The target was a TIR domain-containing protein from Bacteroidaceae, and the sequence used may cover only one domain of it.

Target sequence: MNIFVSYTTKDSEVTLHRLNEISIKLRQIGYVYIDIIHNNSQDKQKRVFEELDNSDVIILIISNNVYNSKWVIKEIERAYKQFTPIVPFTINEIINSKTETLYIKIHSLSEKYKQINHVLSIE

The site combined helices, strands and loops into a largely hydrophobic surface with a few charged side chains. The binder was a nanobody (VHH).

Starting design: DVQLVESGGGLVQAGGSLRVSCAASGRNLSGANFGWFRQAPGKEREFVAAILGIDNSPYYADSVKGRFTISRDSAKNTVYLQMNSLKPEDTAVYYCAAGLVVLNLSGDQERYWMYWGQGTQVTVSS

A model of the two together, with the target as the first chain:
């Protein structure tokens, strides 16, 4: 399962340290991309969109200013257009959950999204 | 450049009815979730109702169950809130919201909504 993590550092709780803890936790259940940790490319925006387009699920880190980030909005809108599930969690919901509980929750929400028929009318 | 524009607010007598509308533009939101929130003067904004874009399943705050109905016209990209048996306590600015994330029906409802309208005033006189 390819996991793309969308987040904003506009909120003081979303730090590199906390994102590393999230990465360690989520790597137990899939391949994880977190831009601040994993992106060392020359064209960083291109790398972000490549990883997003290849993802099976977007994990959105919910924080007070998450929707005030233009980059987060762009990532969410791109995933929505591609019918990629966008599953919201707080930092503590990820870190404090048992690995199996977290996997089941991500999988069940993603499968609920995929099982519902979508009208493919987005132009 | 998603825009949500509310309309249909106004003054109504207690016990009366009013329908507010939310027109969405800027992209195809046929699979999006829509919600209504309200804010009375001096109070925090509160959840009123939501409709899932995927299956049109409605959800309501306890304070409005049985009196308010959320509905959606996908052809017009418009969401409605029919408000019946209105009370002075329903007086508020009513906000339309839209979200693209998978709804988790537990937790803070506001954190699932990424687009917001400017609001429409509803005033219920005694």

All structures and effects on binding described here were predicted by computation, and none was measured. Residues are numbered sequentially along each chain, not by an antibody scheme.

At the start, the binder's CDR3 loop made most of the contacts, with help from CDR1 and CDR2. Each variant was made from, and compared with, the best design so far, called the working design.

## Variant 1: position 111

Changing binder arginine 111 to glutamate, in CDR3, was predicted to diminish binding sharply. Arg111 had rested against target Ile62, made a backbone hydrogen bond to Tyr67 and formed a salt bridge with Glu93. The variant could not be placed reliably on the target, possibly because the edit brought two negative charges together.

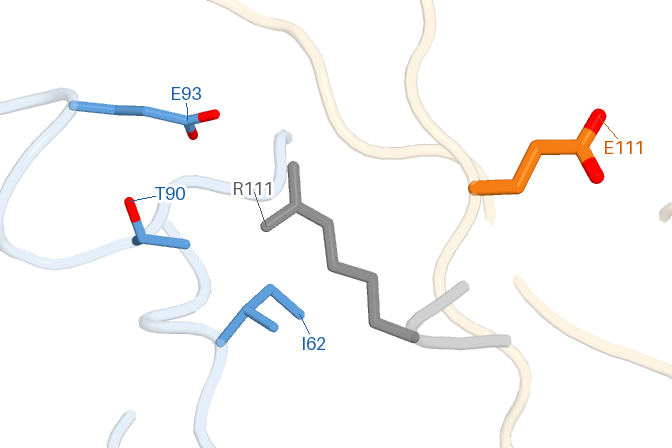
Arginine 111 to glutamate, laid onto the earlier pose, with the old side chain gray, the new one orange and target Ile62, Thr90 and Glu93 blue. Only one of the repeated predictions is pictured each time, with dashes for its possible hydrogen bonds; some don't hold up in repeat predictions, and the text doesn't count them.

## Variant 2: position 101

With the CDR3 edit valine 101 to arginine, the modelled interface deteriorated severely. Val101 had nestled against target Ile86 and Pro88, and no dependable pose emerged for its replacement. A long, charged side chain was probably hard to accommodate on this nonpolar patch.

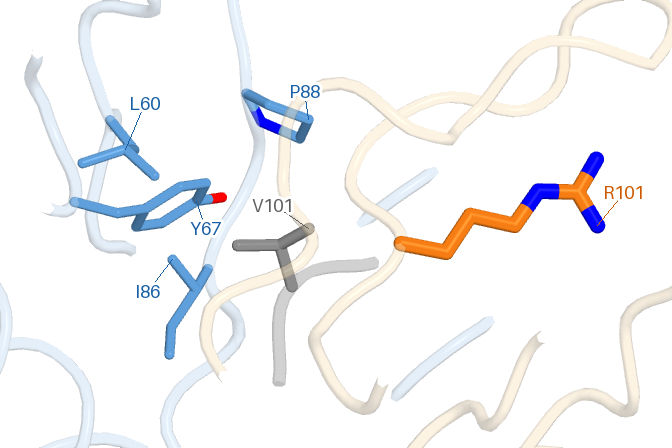
Valine 101 to arginine, overlaid on the earlier pose, with target Leu60, Tyr67, Ile86 and Pro88.

## Variant 3: position 100

Editing leucine 100 to glycine, also in CDR3, greatly diminished predicted binding. Leu100 had lain against Ile76 and Tyr80 on a target helix. With glycine the binder's placement became uncertain, plausibly because the edit removed that hydrophobic contact and loosened the loop.

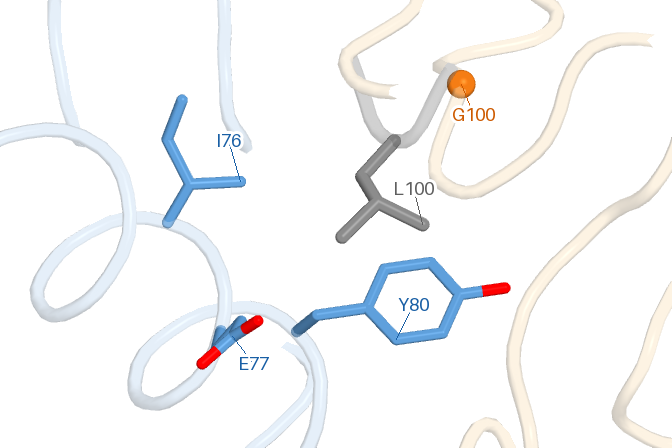
Leucine 100 to glycine, beside target Ile76, Glu77 and Tyr80.

## Variant 4: position 29

In CDR1, leucine 29 to valine left the modelled interface about as good as before. Both side chains only grazed target Tyr80, so there was apparently little to lose. Elsewhere, binder Asp1 came near the similarly charged target Glu77, with no evident net cost. The edit was not kept.

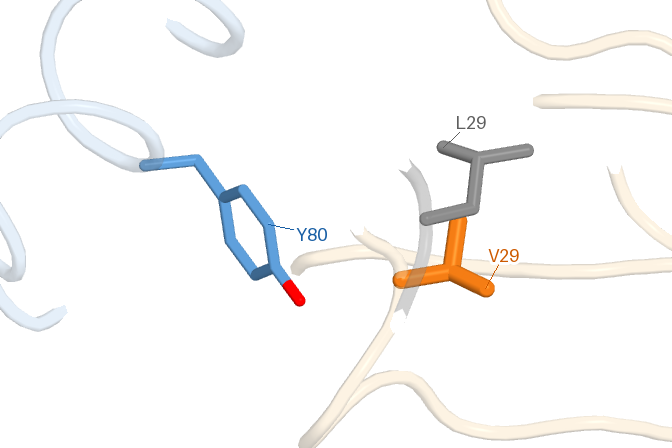
Leucine 29 to valine, near target Tyr80.

## Variant 5: position 102

The modelled interface deteriorated on changing valine 102 to tyrosine in CDR3. Val102 had shared a backbone-to-backbone hydrogen bond with target Ile86 while packing against Ile86, Leu109 and Tyr113. Tyrosine kept the bond but packed only against Leu109, and binder Met114 lost contact with target Ile73. The rigid ring may have fitted this space poorly.

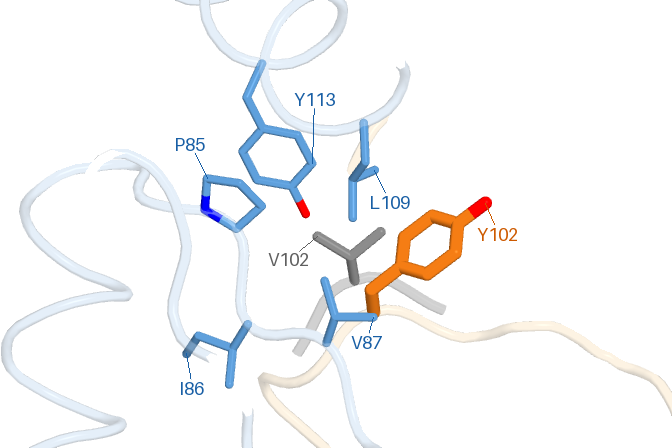
Valine 102 to tyrosine, with target Pro85, Ile86, Leu109 and Tyr113.

## Variant 6: position 100

Leucine 100 to glutamate was predicted to diminish binding greatly. The leucine's contacts with target Ile76 and Tyr80 gave way to an unreliable pose. A carboxylate would be costly to bury there, and nearby target Glu77 may also have repelled it.

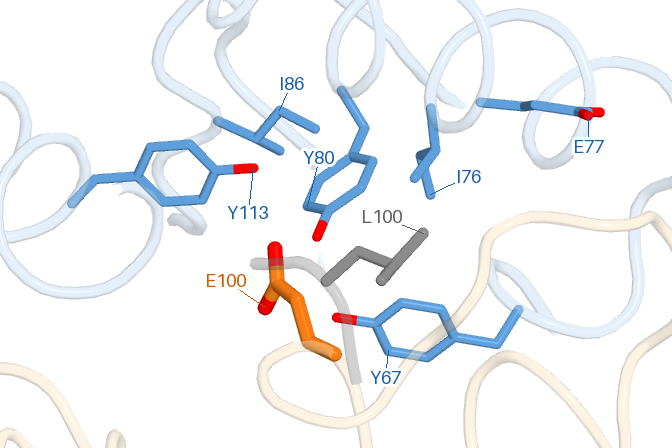
Leucine 100 to glutamate, among target Tyr67, Ile76, Glu77, Tyr80, Ile86 and Tyr113.

## Variant 7: position 100

After the edit leucine 100 to valine, the modelled interface deteriorated markedly, and no trustworthy pose was found. Valine is hydrophobic, but it is shorter and branches closer to the backbone. Together with glycine and glutamate, it suggested that contact with target Ile76 and Tyr80 depended on leucine's reach and shape as well as its nonpolar character. The starting sequence remained the working design.

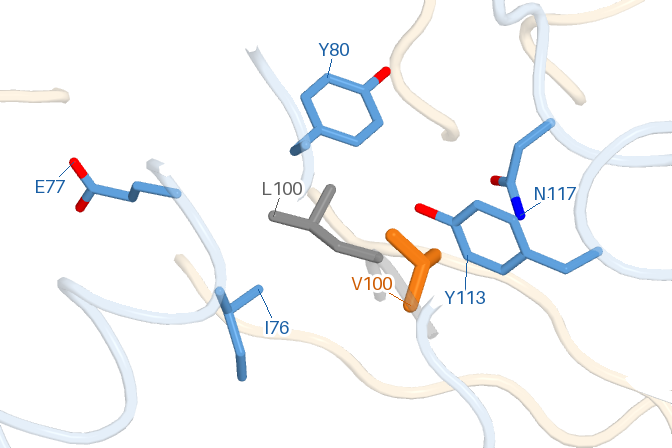
Leucine 100 to valine, with target Ile76, Glu77, Tyr80, Tyr113 and Asn117.

## Variant 8: position 102

Valine 102 to leucine was predicted to boost binding. Leu102 preserved the backbone hydrogen bond with target Ile86 and the packing against Ile86, Leu109 and Tyr113, and it also reached Pro85. Binder Met114 gained contact with target Glu77 as well. A longer, flexible aliphatic side chain seemed to fill the space in a way tyrosine's ring had not. This variant became the working design.

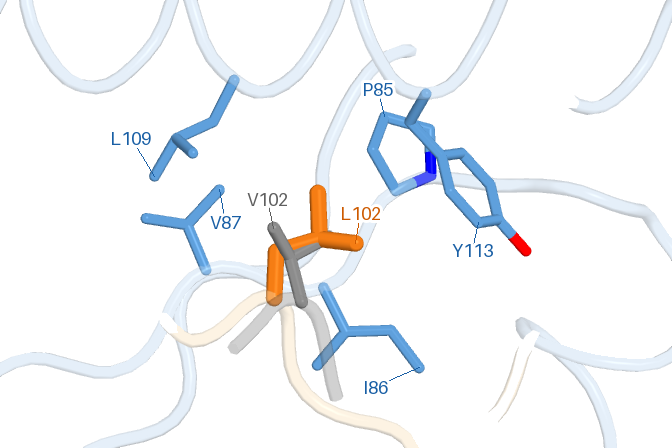
Valine 102 to leucine, with target Pro85, Ile86, Leu109 and Tyr113.

## Variant 9: position 114

Changing methionine 114 to phenylalanine in CDR3 made the modelled interface deteriorate sharply. Met114 had fitted among target Tyr67, Ile73, Ile76 and Glu77, whereas the variant had no convincing placement. Methionine can bend around its neighbours, and a broad, stiff ring probably could not occupy the same space.

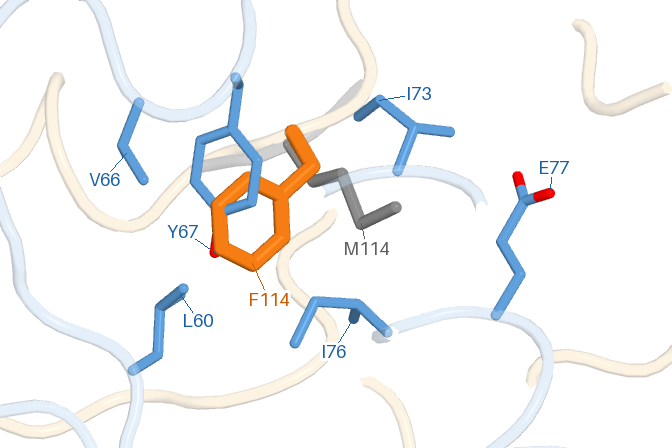
Methionine 114 to phenylalanine, laid onto the earlier pose, with target Tyr67, Ile73, Ile76 and Glu77.

## Variant 10: position 111

Arginine 111 to glutamine left predicted binding essentially unchanged. In the current working design, Arg111's only steady contact was with target Ile62. Glutamine retained it and added a hydrogen bond to target Asn64, while binder Val101 picked up target Leu60. The positive charge therefore looked dispensable, but the new contacts brought no clear benefit, and arginine stayed.

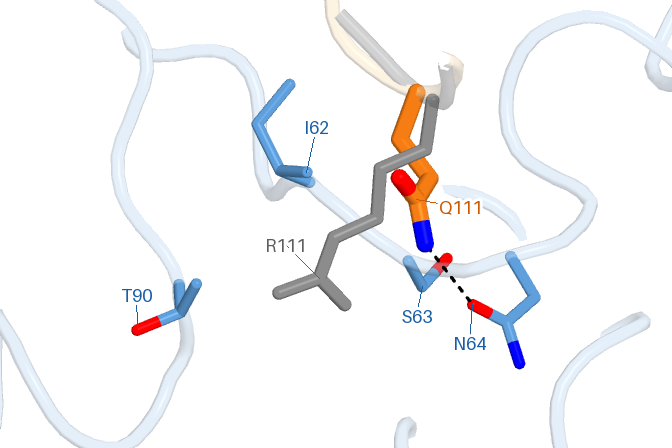
Arginine 111 to glutamine, beside target Ile62, Ser63, Asn64 and Thr90.

## Variant 11: position 111

With arginine 111 to serine, the modelled interface deteriorated. Serine made no lasting contact with the target, and the binder adopted a different pose. It was probably too short to reach target Ile62 as arginine and glutamine had. Length alone seemed insufficient, however, since glutamate had fared badly in the starting design.

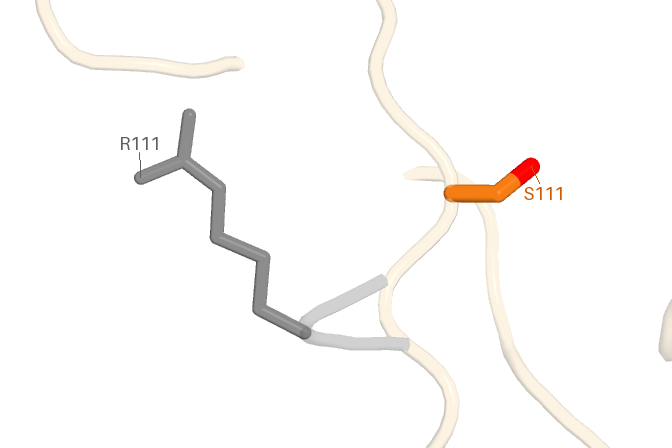
Arginine 111 to serine, with the old binder laid onto the new pose and no target residue near enough to draw.

## Variant 12: position 101

The edit valine 101 to isoleucine strongly diminished predicted binding. Ile101 kept target Ile86 and reached Leu60 and Tyr67, but lost Pro88. Binder Arg111 gained a backbone hydrogen bond to target Tyr67. However, binder Asp55 lost its packing and salt bridge with target Lys112, and binder Met114 lost target Ile73. One extra carbon in a snug spot may have disturbed contacts across the interface.

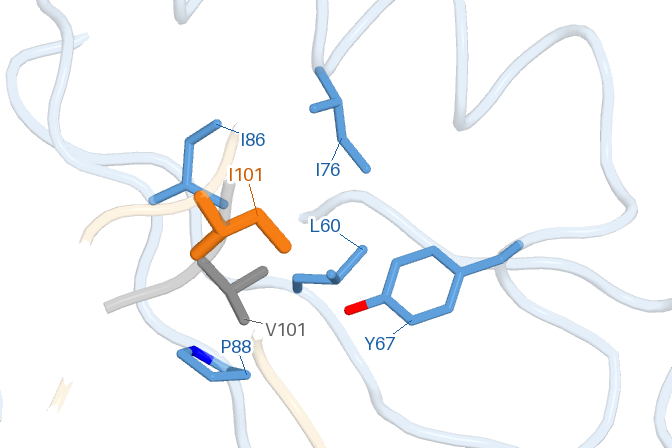
Valine 101 to isoleucine, among target Leu60, Tyr67, Ile76, Ile86 and Pro88.

## Variant 13: position 55

In CDR2, aspartate 55 to glycine caused a large deterioration of the modelled interface. Asp55 had leaned on target Lys112 and formed a salt bridge with it, while glycine held no persistent contact. Loss of the charge pair was the likeliest cause, though added loop flexibility may have contributed.

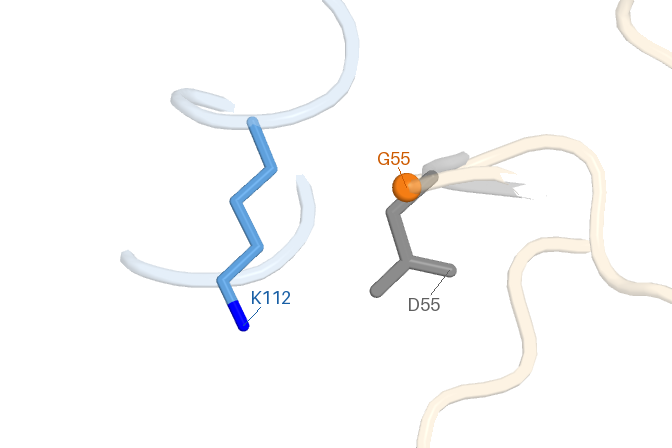
Aspartate 55 to glycine, near target Lys112.

## Variant 14: position 55

Aspartate 55 to glutamate made little difference to predicted binding. Glu55 kept the salt bridge with target Lys112 without the accompanying packing, and binder Ile54 gained contact with target Tyr113. Set beside the glycine result, this suggested that negative charge mattered more than exact length. The working design retained aspartate.

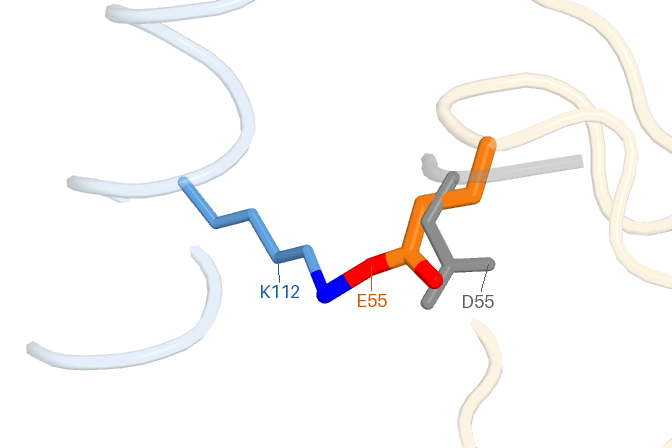
Aspartate 55 to glutamate, near target Lys112.

## Variant 15: position 31

On changing glycine 31 to arginine in CDR1, the modelled interface improved. Gly31 had only brushed target Tyr80. Arg31 lay against target Tyr80, Phe83 and Tyr113 and hydrogen-bonded to Tyr113 and to the backbone of Tyr80, while its own backbone also bonded to Tyr80. Arginine's long chain and flat, hydrogen-donating tip probably suited this aromatic cluster. The edit was kept.

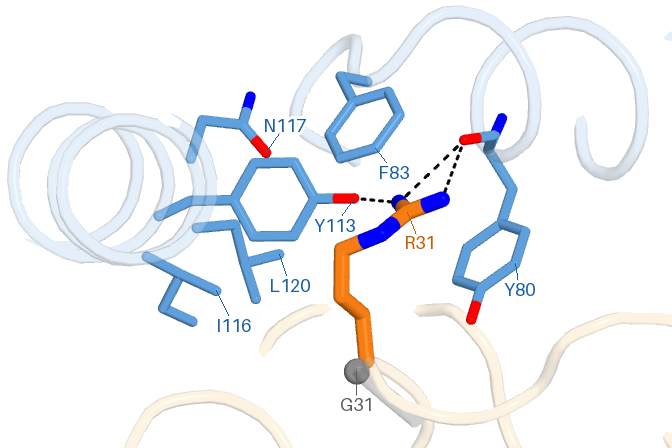
Glycine 31 to arginine, with target Tyr80, Phe83, Tyr113, Ile116, Asn117 and Leu120.

## The resulting design

The best design carried two edits, valine 102 to leucine and glycine 31 to arginine. Its modelled interface was greatly improved over the start and was predicted with confidence.

Final sequence: DVQLVESGGGLVQAGGSLRVSCAASGRNLSRANFGWFRQAPGKEREFVAAILGIDNSPYYADSVKGRFTISRDSAKNTVYLQMNSLKPEDTAVYYCAAGLVLLNLSGDQERYWMYWGQGTQVTVSS

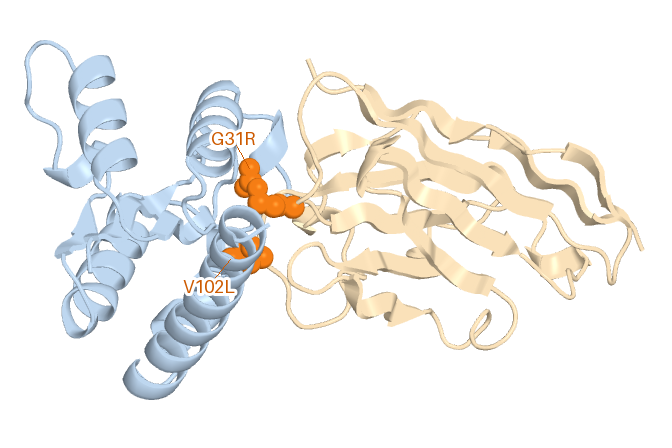
The whole final complex, with the target pale blue, the binder pale orange and the side chains of binder Arg31 and Leu102 as orange spheres.

## What the predictions favored

The predictions favored a closely fitted hydrophobic core in CDR3. Binder Leu100 covered target Ile76 and Tyr80, and binder Val101 sat against target Leu60, Ile86 and Pro88. Binder Leu102 spanned target Pro85, Ile86, Leu109 and Tyr113 while pairing its backbone with Ile86, and the binder's flexible Met114 settled among target Tyr67, Ile73, Ile76 and Glu77.

Around that core, they favored arginine at binder position 31 against the target's aromatic cluster, an acidic residue at 55 facing target Lys112, and a long, non-acidic side chain such as arginine or glutamine at 111. Binder Arg27 and Tyr115 engaged target Glu77 in both the starting and final designs, although neither was tested by an edit.

The predictions disfavored charge at binder positions 100 and 101, shorter side chains at 100, glycine at 55, serine or glutamate at 111, and the aromatic rings tried at 102 and 114. Even one carbon fewer at 100 or one more at 101 greatly diminished predicted binding, so the core appeared to need a matching shape as much as hydrophobicity.